# Substitutions in a minibinder against a Deinococcus MarR-family regulator

The target was a putative transcriptional regulator of the MarR family from Deinococcus, and the sequence used may be just one domain of it. The site was largely helical, mixing hydrophobic, polar and positively charged side chains.

Target sequence: MTQNLTKPALPKVTLDLEDQLCFDLYAAARLITSAHRPFLLPLNLTYPQYVVMLTLWQHGPQTVTELGEYLHLDSGTLSPLLKRLETTGYVTRSKSALDERATIIELTPAGAALKERVTDVPSAVACQVGLKPEEKQKMQEQLRAMIARLSGDR

Starting minibinder, 87 residues: SEDEKKFEELAKDAEELLSKLVEKYAGTDFTKEEILDILSKVIDEFYKEAKKRFEGKGLDEKIYEFNEFLDELTPYQVKEFEKKKNQ

The two are predicted to dock like this:
């Protein structure tokens, strides 16, 4: 068999499970999400709802489109999450005064107050993960670069 | 366990009721926003019932996973509503 030396070589990844970066990411995400369970269950929050709340606590009111950009979620996934948060009483949804096609998401007083109940959650989960500060920073940089590449950002 | 079986029945009932609501309202003048509102309220009641009946019975992990399932079920059912409304 002749080798095609002008063709770009694909990365060599075996079918062995330990060679599967994608499985490692899936397992890590599932386990890290699961580690939030004792803190989020009493608050009636799922992890995706929790990261919506994190965004609103940090940045204030956002359009659905802006939330989707922060969270890498499309409106088809995000709108039902936001409606559940509204029904639970943590956010409101309203039309933008500047653009009636834009939906603005804002914290309710209950949603704003909830921040104080989760102050220690990131540190508690980080303790279970056990990464040194330098390791965490490097991993975040690498994951953010991967996300940018997969979402079409450069 | 008997509690685990009853929990699984509750989860099946939630999925079936949402599907029935989609079928019912797809043939009406209900909008996407109106069906989303109804499904969200029904899901909230199922989640409350799951906590009421099963919290503290060794099923807290399943209750949490059920809340995650309900987050995924809603957008799926809204898409089904839109498909049926266009038929």
């Amino acid at each position: 068999m002749t080798q095609n030396l002008t063709k770009p070589a694909l990365p060599k990844v075996t079918l062995d499970l330990e060679d599967q970066l994608c499985f490692d990411l899936y397992a890590a995400a599932r386990l890290i999400t699961s580690a939030h369970r004792p803190f989020l269950l009493p608050l009636n929050l799922t992890y995706p709802q929790y990261v919506v709340m994190l965004t609103l606590w940090q940045h204030g009111p956002q359009t659905v489109t802006e939330l989707g950009e922060y969270l890498h979620l499309d409106s088809g996934t995000l709108s039902p999450l936001l409606k559940r948060l509204e029904t639970t009483g943590y956010v409101t949804r309203s039309k933008s005064a500047l653009d009636e096609r834009a939906t603005i998401i804002e914290l309710t007083p209950a949603g704003a107050a909830l921040k104080e109940r989760v102050t220690d959650v990131p540190s508690a989960v980080a303790c279970q993960v056990g990464l040194k500060p330098e390791e965490k920073q490097k991993m975040q940089e690498q994951l953010r670069a991967m996300i940018a590449r997969l979402s079409g950002d450069r | 366990s008997e509690d685990e079986k009853k929990f699984e029945e509750l989860a099946k009932d939630a999925e079936e009721l949402l599907s029935k609501l989609v079928e019912k309202y797809a043939g009406t003048d209900f909008t996407k926003e109106e069906i989303l509102d109804i499904l969200s309220k029904v899901i909230d009641e199922f989640y409350k019932e799951a906590k009421k009946r099963f919290e503290g019975k060794g099923l807290d992990e399943k209750i949490y996973e059920f809340n995650e399932f309900l987050d995924e079920l809603t957008p799926y059912q809204v898409k089904e509503f839109e498909k049926k409304k266009n038929q």

The binder faced the site with its second and third helices. All structures and outcomes were computed, not measured in experiments. Each mutant carried substitutions in the binder and was compared with its parent, the best design up to that point.

## Leu36→Phe/Tyr47→Ala

In helix 2, the binder's Leu36 packed against target Pro80 and Lys83, and its Tyr47 against target Asn44. Carrying Leu36→Phe/Tyr47→Ala, the complex was predicted to be far less stable than the parent's. No reliable binding pose emerged. Crowding at 36 or lost packing at 47 could have been responsible, but the pair did not separate them.

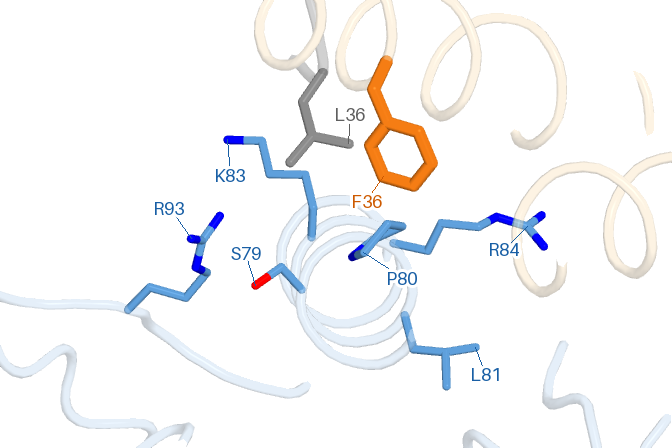
Leu36→Phe is laid onto the parent's pose near target Pro80 and Lys83, with the old side chain gray, the new one orange and target residues blue. Here and below, any dashes link polar atoms that lie close in one sampled model; a bond that most other predictions lack is treated as absent in the text.

## Asp60→Tyr

The binder's Asp60, in helix 3, rested against target Leu41. Asp60→Tyr was a predicted affinity-reducing change, and the mutant could not be placed with confidence. An aromatic ring might seem a good partner for leucine, but this one may have been too bulky.

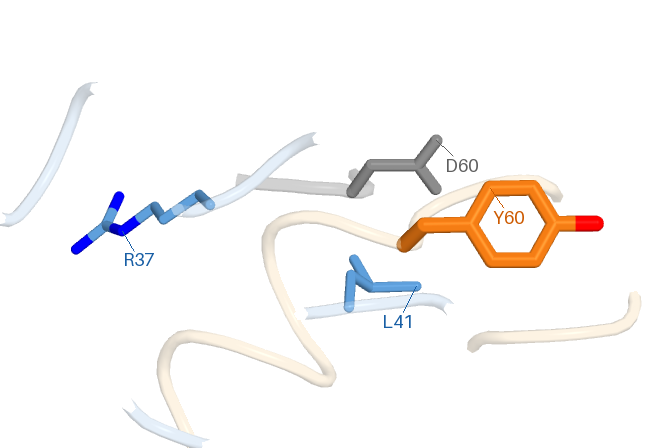
Asp60→Tyr is shown with target Arg37 and Leu41.

## Asp71→Tyr

The binder's Asp71, in helix 3, hydrogen-bonded to target Thr46 and Gln49, packed against Thr46 and Leu81, and formed a salt bridge with Arg84. The Asp71→Tyr mutant was predicted to bind far less strongly than the parent. It had no dependable pose, probably because a large neutral ring could not replace a compact carboxylate in this polar network.

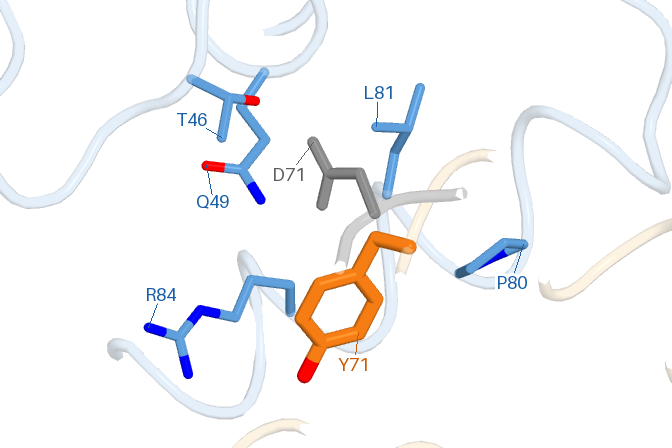
Asp71→Tyr is shown among target Thr46, Gln49, Leu81 and Arg84.

## Glu61→Gly/Leu70→Phe

In helix 3, the binder's Glu61 only grazed target Arg37, and its Leu70 lightly brushed target Arg84. Taken as a pair, Glu61→Gly/Leu70→Phe appeared to strongly disfavor binding in the model. The binder's placement became uncertain, which such light contacts did not readily explain. Glycine may have weakened the helix, or phenylalanine may have fitted poorly.

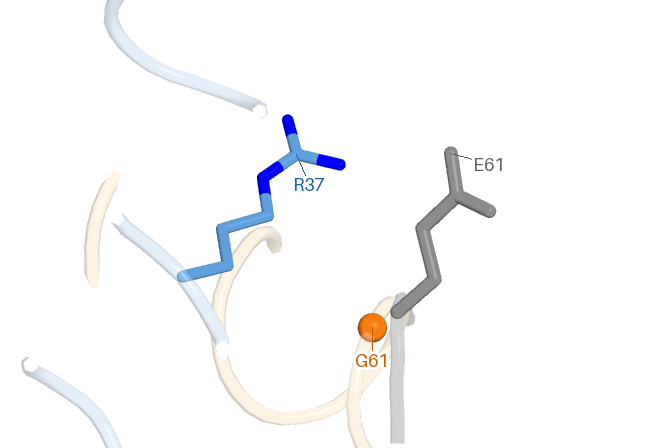
Glu61→Gly is shown beside target Arg37.

## Glu45→Lys/Tyr47→Phe

In helix 2, the binder's Glu45 had no lasting contact with the target, while its Tyr47 lay against target Asn44. The predicted effect of Glu45→Lys/Tyr47→Phe on binding was an improvement, and this mutant became the parent. Phe47 still packed against target Asn44, and Lys45 made no stable contact. The hydroxyl thus seemed dispensable, but the contacts did not explain the gain, and neither substitution could be credited alone.

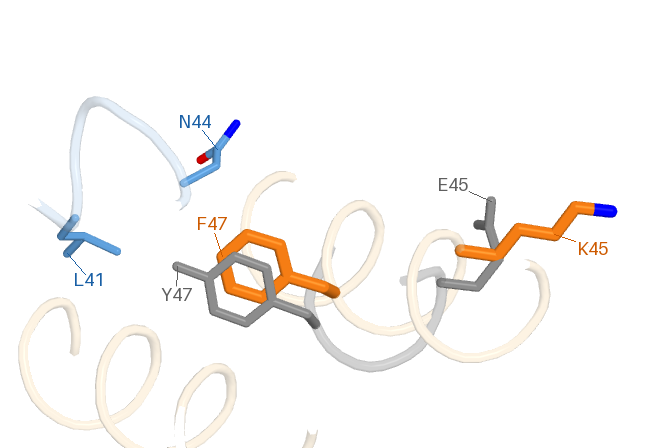
Glu45→Lys/Tyr47→Phe is shown with target Leu41 and Asn44.

## Tyr64→Glu

The binder's Tyr64, in helix 3, packed against target Arg37, Leu40 and Leu41. With Tyr64→Glu, the modelled complex appeared far less stable than the parent's. No convincing pose was found. Although glutamate could in principle pair with the arginine, it probably could not replace the ring's broad cover over the leucines.

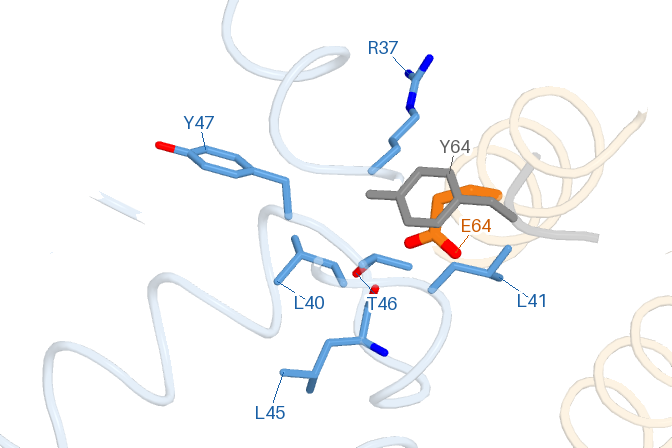
Tyr64→Glu is shown among target Arg37, Leu40, Leu41 and Tyr47.

## Ile43→Met

The binder's Ile43, in helix 2, packed against target Arg84. Ile43→Met was predicted to enhance affinity greatly and was carried forward. Met43 itself hardly reached that arginine, but contacts appeared elsewhere: binder Ser40 hydrogen-bonded to target Thr87, binder Phe47 packed against target Leu41, and binder Tyr64 against target Thr46. Replacing a β-branched side chain with a flexible one may have let the helices settle better onto the site.

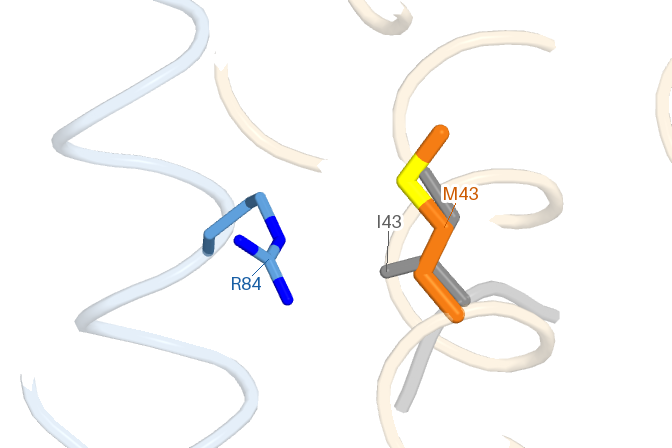
Ile43→Met is shown beside target Arg84.

## Thr74→Leu

The binder's Thr74, in helix 3, touched target Pro80. The Thr74→Leu mutant was expected to bind more strongly than the parent, and replaced it. Leu74 kept the proline contact and also packed against target Arg84. A moderately larger aliphatic side chain likely suited both the proline ring and the arginine's hydrocarbon stem.

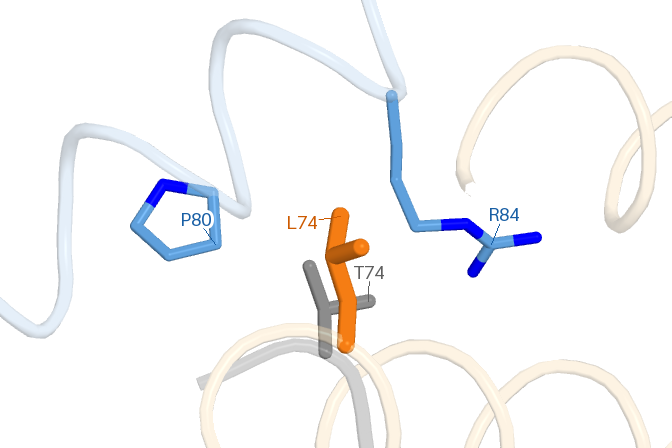
Thr74→Leu is shown with target Pro80 and Arg84.

## Leu36→Asn

The binder's Leu36 still lay against target Pro80 and Lys83. Taken on its own, Leu36→Asn appeared to disfavor binding heavily in the prediction. The mutant lacked a trustworthy pose. A polar amide was presumably a poor match for the proline and the lysine's stem. Together with the earlier Phe36 pair, this suggested a preference for a medium-sized hydrophobic residue.

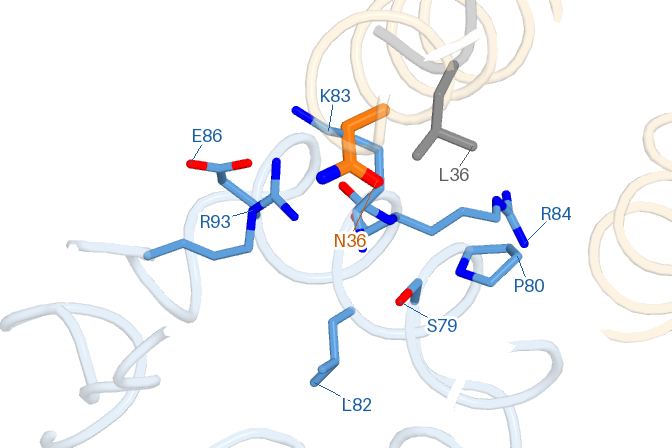
Leu36→Asn is laid onto the parent's pose near target Pro80, Lys83 and Arg84.

## Glu33→Ala

The binder's Glu33, in helix 2, formed salt bridges with target Lys83 and Arg93. Judged against the parent, the computed effect of Glu33→Ala on binding was about neutral, and the parent was kept. Ala33 made no persistent target contact. The salt bridges may have added little because water competed for the same charges.

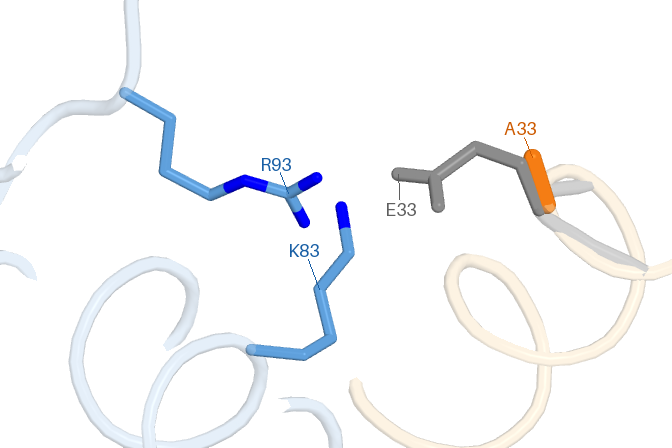
Glu33→Ala is shown with target Lys83 and Arg93.

## Tyr64→Ala/Asp71→Ile

The binder's Tyr64 now covered target Arg37, Leu40, Leu41 and Thr46 and hydrogen-bonded to the backbone of target Tyr47. Binder Asp71 retained its network with target Thr46, Gln49 and Arg84. Carrying Tyr64→Ala/Asp71→Ile, the complex was computed to be much less stable than the parent's.

Ala64 touched only target Arg37. Ile71 packed against target Thr46, Leu81 and Arg84 but made no polar bonds. Both losses plausibly mattered, though their shares were unknown.

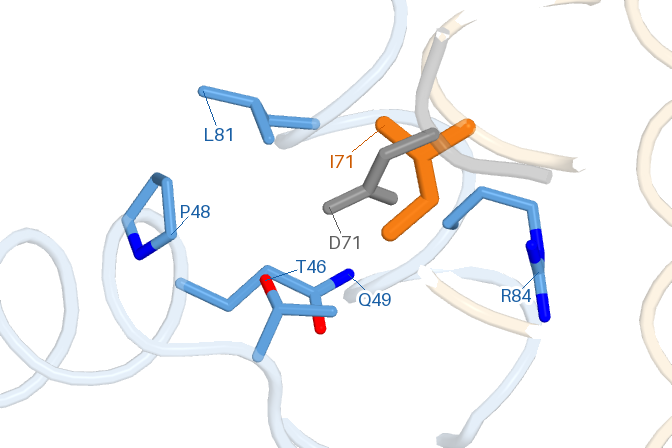
Asp71→Ile is shown among target Thr46, Gln49, Leu81 and Arg84.

## Met43→Gln/Phe47→Val

The binder's Met43 skimmed target Arg84, and its Phe47 packed against target Leu41 and Asn44. Met43→Gln/Phe47→Val was predicted to reduce affinity sharply. Gln43 packed against target Arg84, while Val47 lost the ring's contacts and only brushed that arginine. Binder Lys51 also lost its hydrogen bond to target Asn44. Valine may have been too short, although the glutamine could also have contributed.

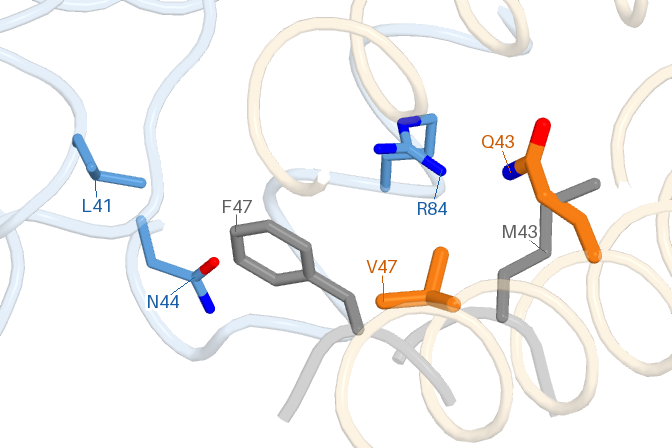
Met43→Gln/Phe47→Val is shown with target Leu41, Asn44 and Arg84.

## Leu74→Tyr

The binder's Leu74 sat against target Pro80 and Arg84. In the model, the Leu74→Tyr mutant seemed to bind far less strongly than the parent. Tyr74 kept those contacts and added target Lys83, so lost contacts did not account for the result. The rigid ring may have exceeded the space that leucine filled comfortably.

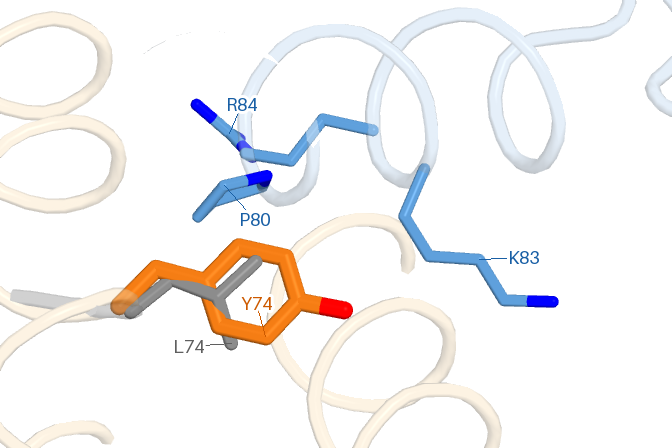
Leu74→Tyr is shown with target Pro80, Lys83 and Arg84.

## Asp71→Leu

The binder's Asp71 linked target Thr46, Gln49 and Arg84 through polar bonds and touched Leu81. By itself, Asp71→Leu was predicted to disfavor binding strongly. Leu71 packed against the same target residues without the hydrogen bonds or salt bridge, and binder Asn67 lost a backbone hydrogen bond with target Arg84. Since leucine is fairly close to aspartate in shape, the missing carboxylate was the likely cause, consistent with the tyrosine and isoleucine mutants.

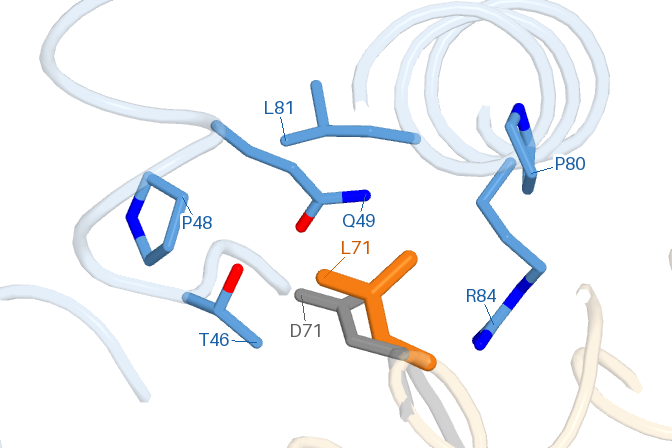
Asp71→Leu is shown among target Thr46, Gln49, Leu81 and Arg84.

## Asn67→Gln

The binder's Asn67, in helix 3, packed against target Thr46 and hydrogen-bonded to target Arg84 through both backbone and side chain. The modelled effect of Asn67→Gln on binding was a large reduction. Gln67 still touched target Thr46 but bonded to the backbone of target Asn44 instead of the arginine. The extra methylene probably carried the amide past its original partner.

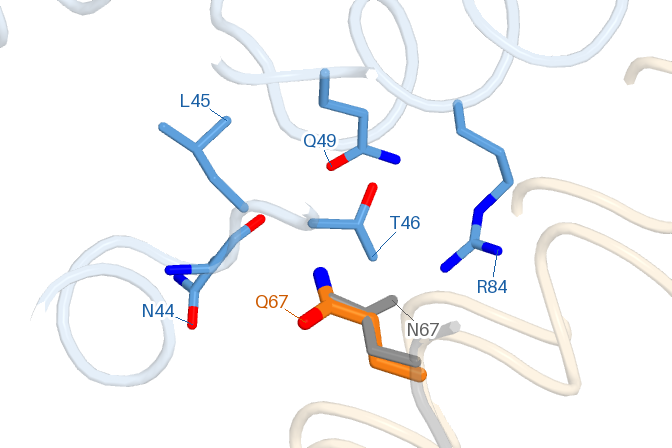
Asn67→Gln is shown with target Asn44, Thr46 and Arg84.

## Glu33→Asp

The binder's Glu33 paired with target Lys83 and Arg93. Carrying Glu33→Asp, the predicted complex appeared about as stable as the parent's, and the parent was retained. The shorter Asp33 kept only the salt bridge to target Arg93. As with alanine, these charge pairs seemed to matter little.

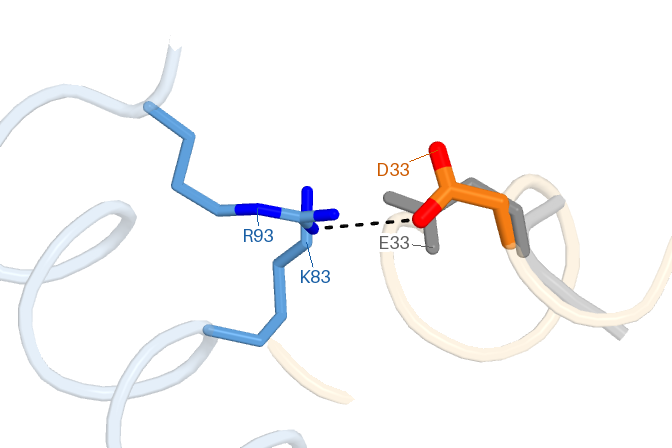
Glu33→Asp is shown with target Lys83 and Arg93.

## The resulting design and what the target favored

The best design combined Ile43→Met/Glu45→Lys/Tyr47→Phe/Thr74→Leu. Its interface was modelled with confidence, and it was predicted to bind far better than the starting design.

Final sequence: SEDEKKFEELAKDAEELLSKLVEKYAGTDFTKEEILDILSKVMDKFFKEAKKRFEGKGLDEKIYEFNEFLDELLPYQVKEFEKKKNQ

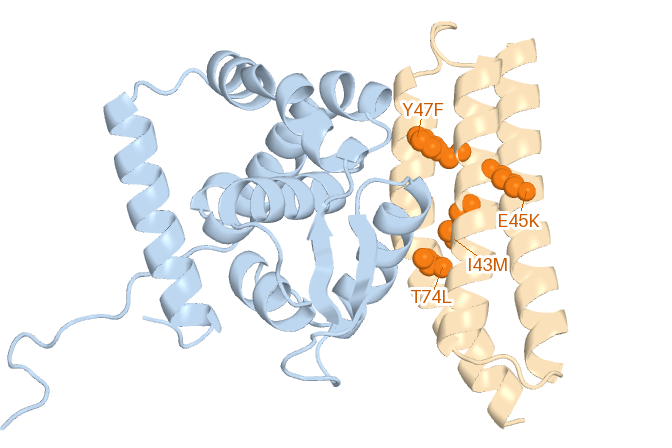
The whole final complex is shown with the target pale blue, the binder pale orange and the side chains that differ from the start as orange spheres.

The predictions favored a precise polar center built on binder Asn67 and Asp71. Both bonded to target Arg84, and the aspartate also engaged target Thr46 and Gln49. Around that center, they favored a broad ring at binder position 64 over target Leu40 and Leu41, and leucines at binder positions 36 and 74 against target Pro80. Flexible methionine was preferred to isoleucine at binder position 43. An aromatic ring at binder position 47 also seemed useful, though it was only ever changed alongside another residue. Binder position 33 was tolerant despite its salt bridges.

The changes to avoid in the binder, by these predictions, were removing the carboxylate at 71, lengthening the amide at 67, putting a polar residue at 36 or an acidic one at 64, and placing tyrosine at 60 or 74. Side chains with suitable size and chemistry fared better than those that simply touched more of the target.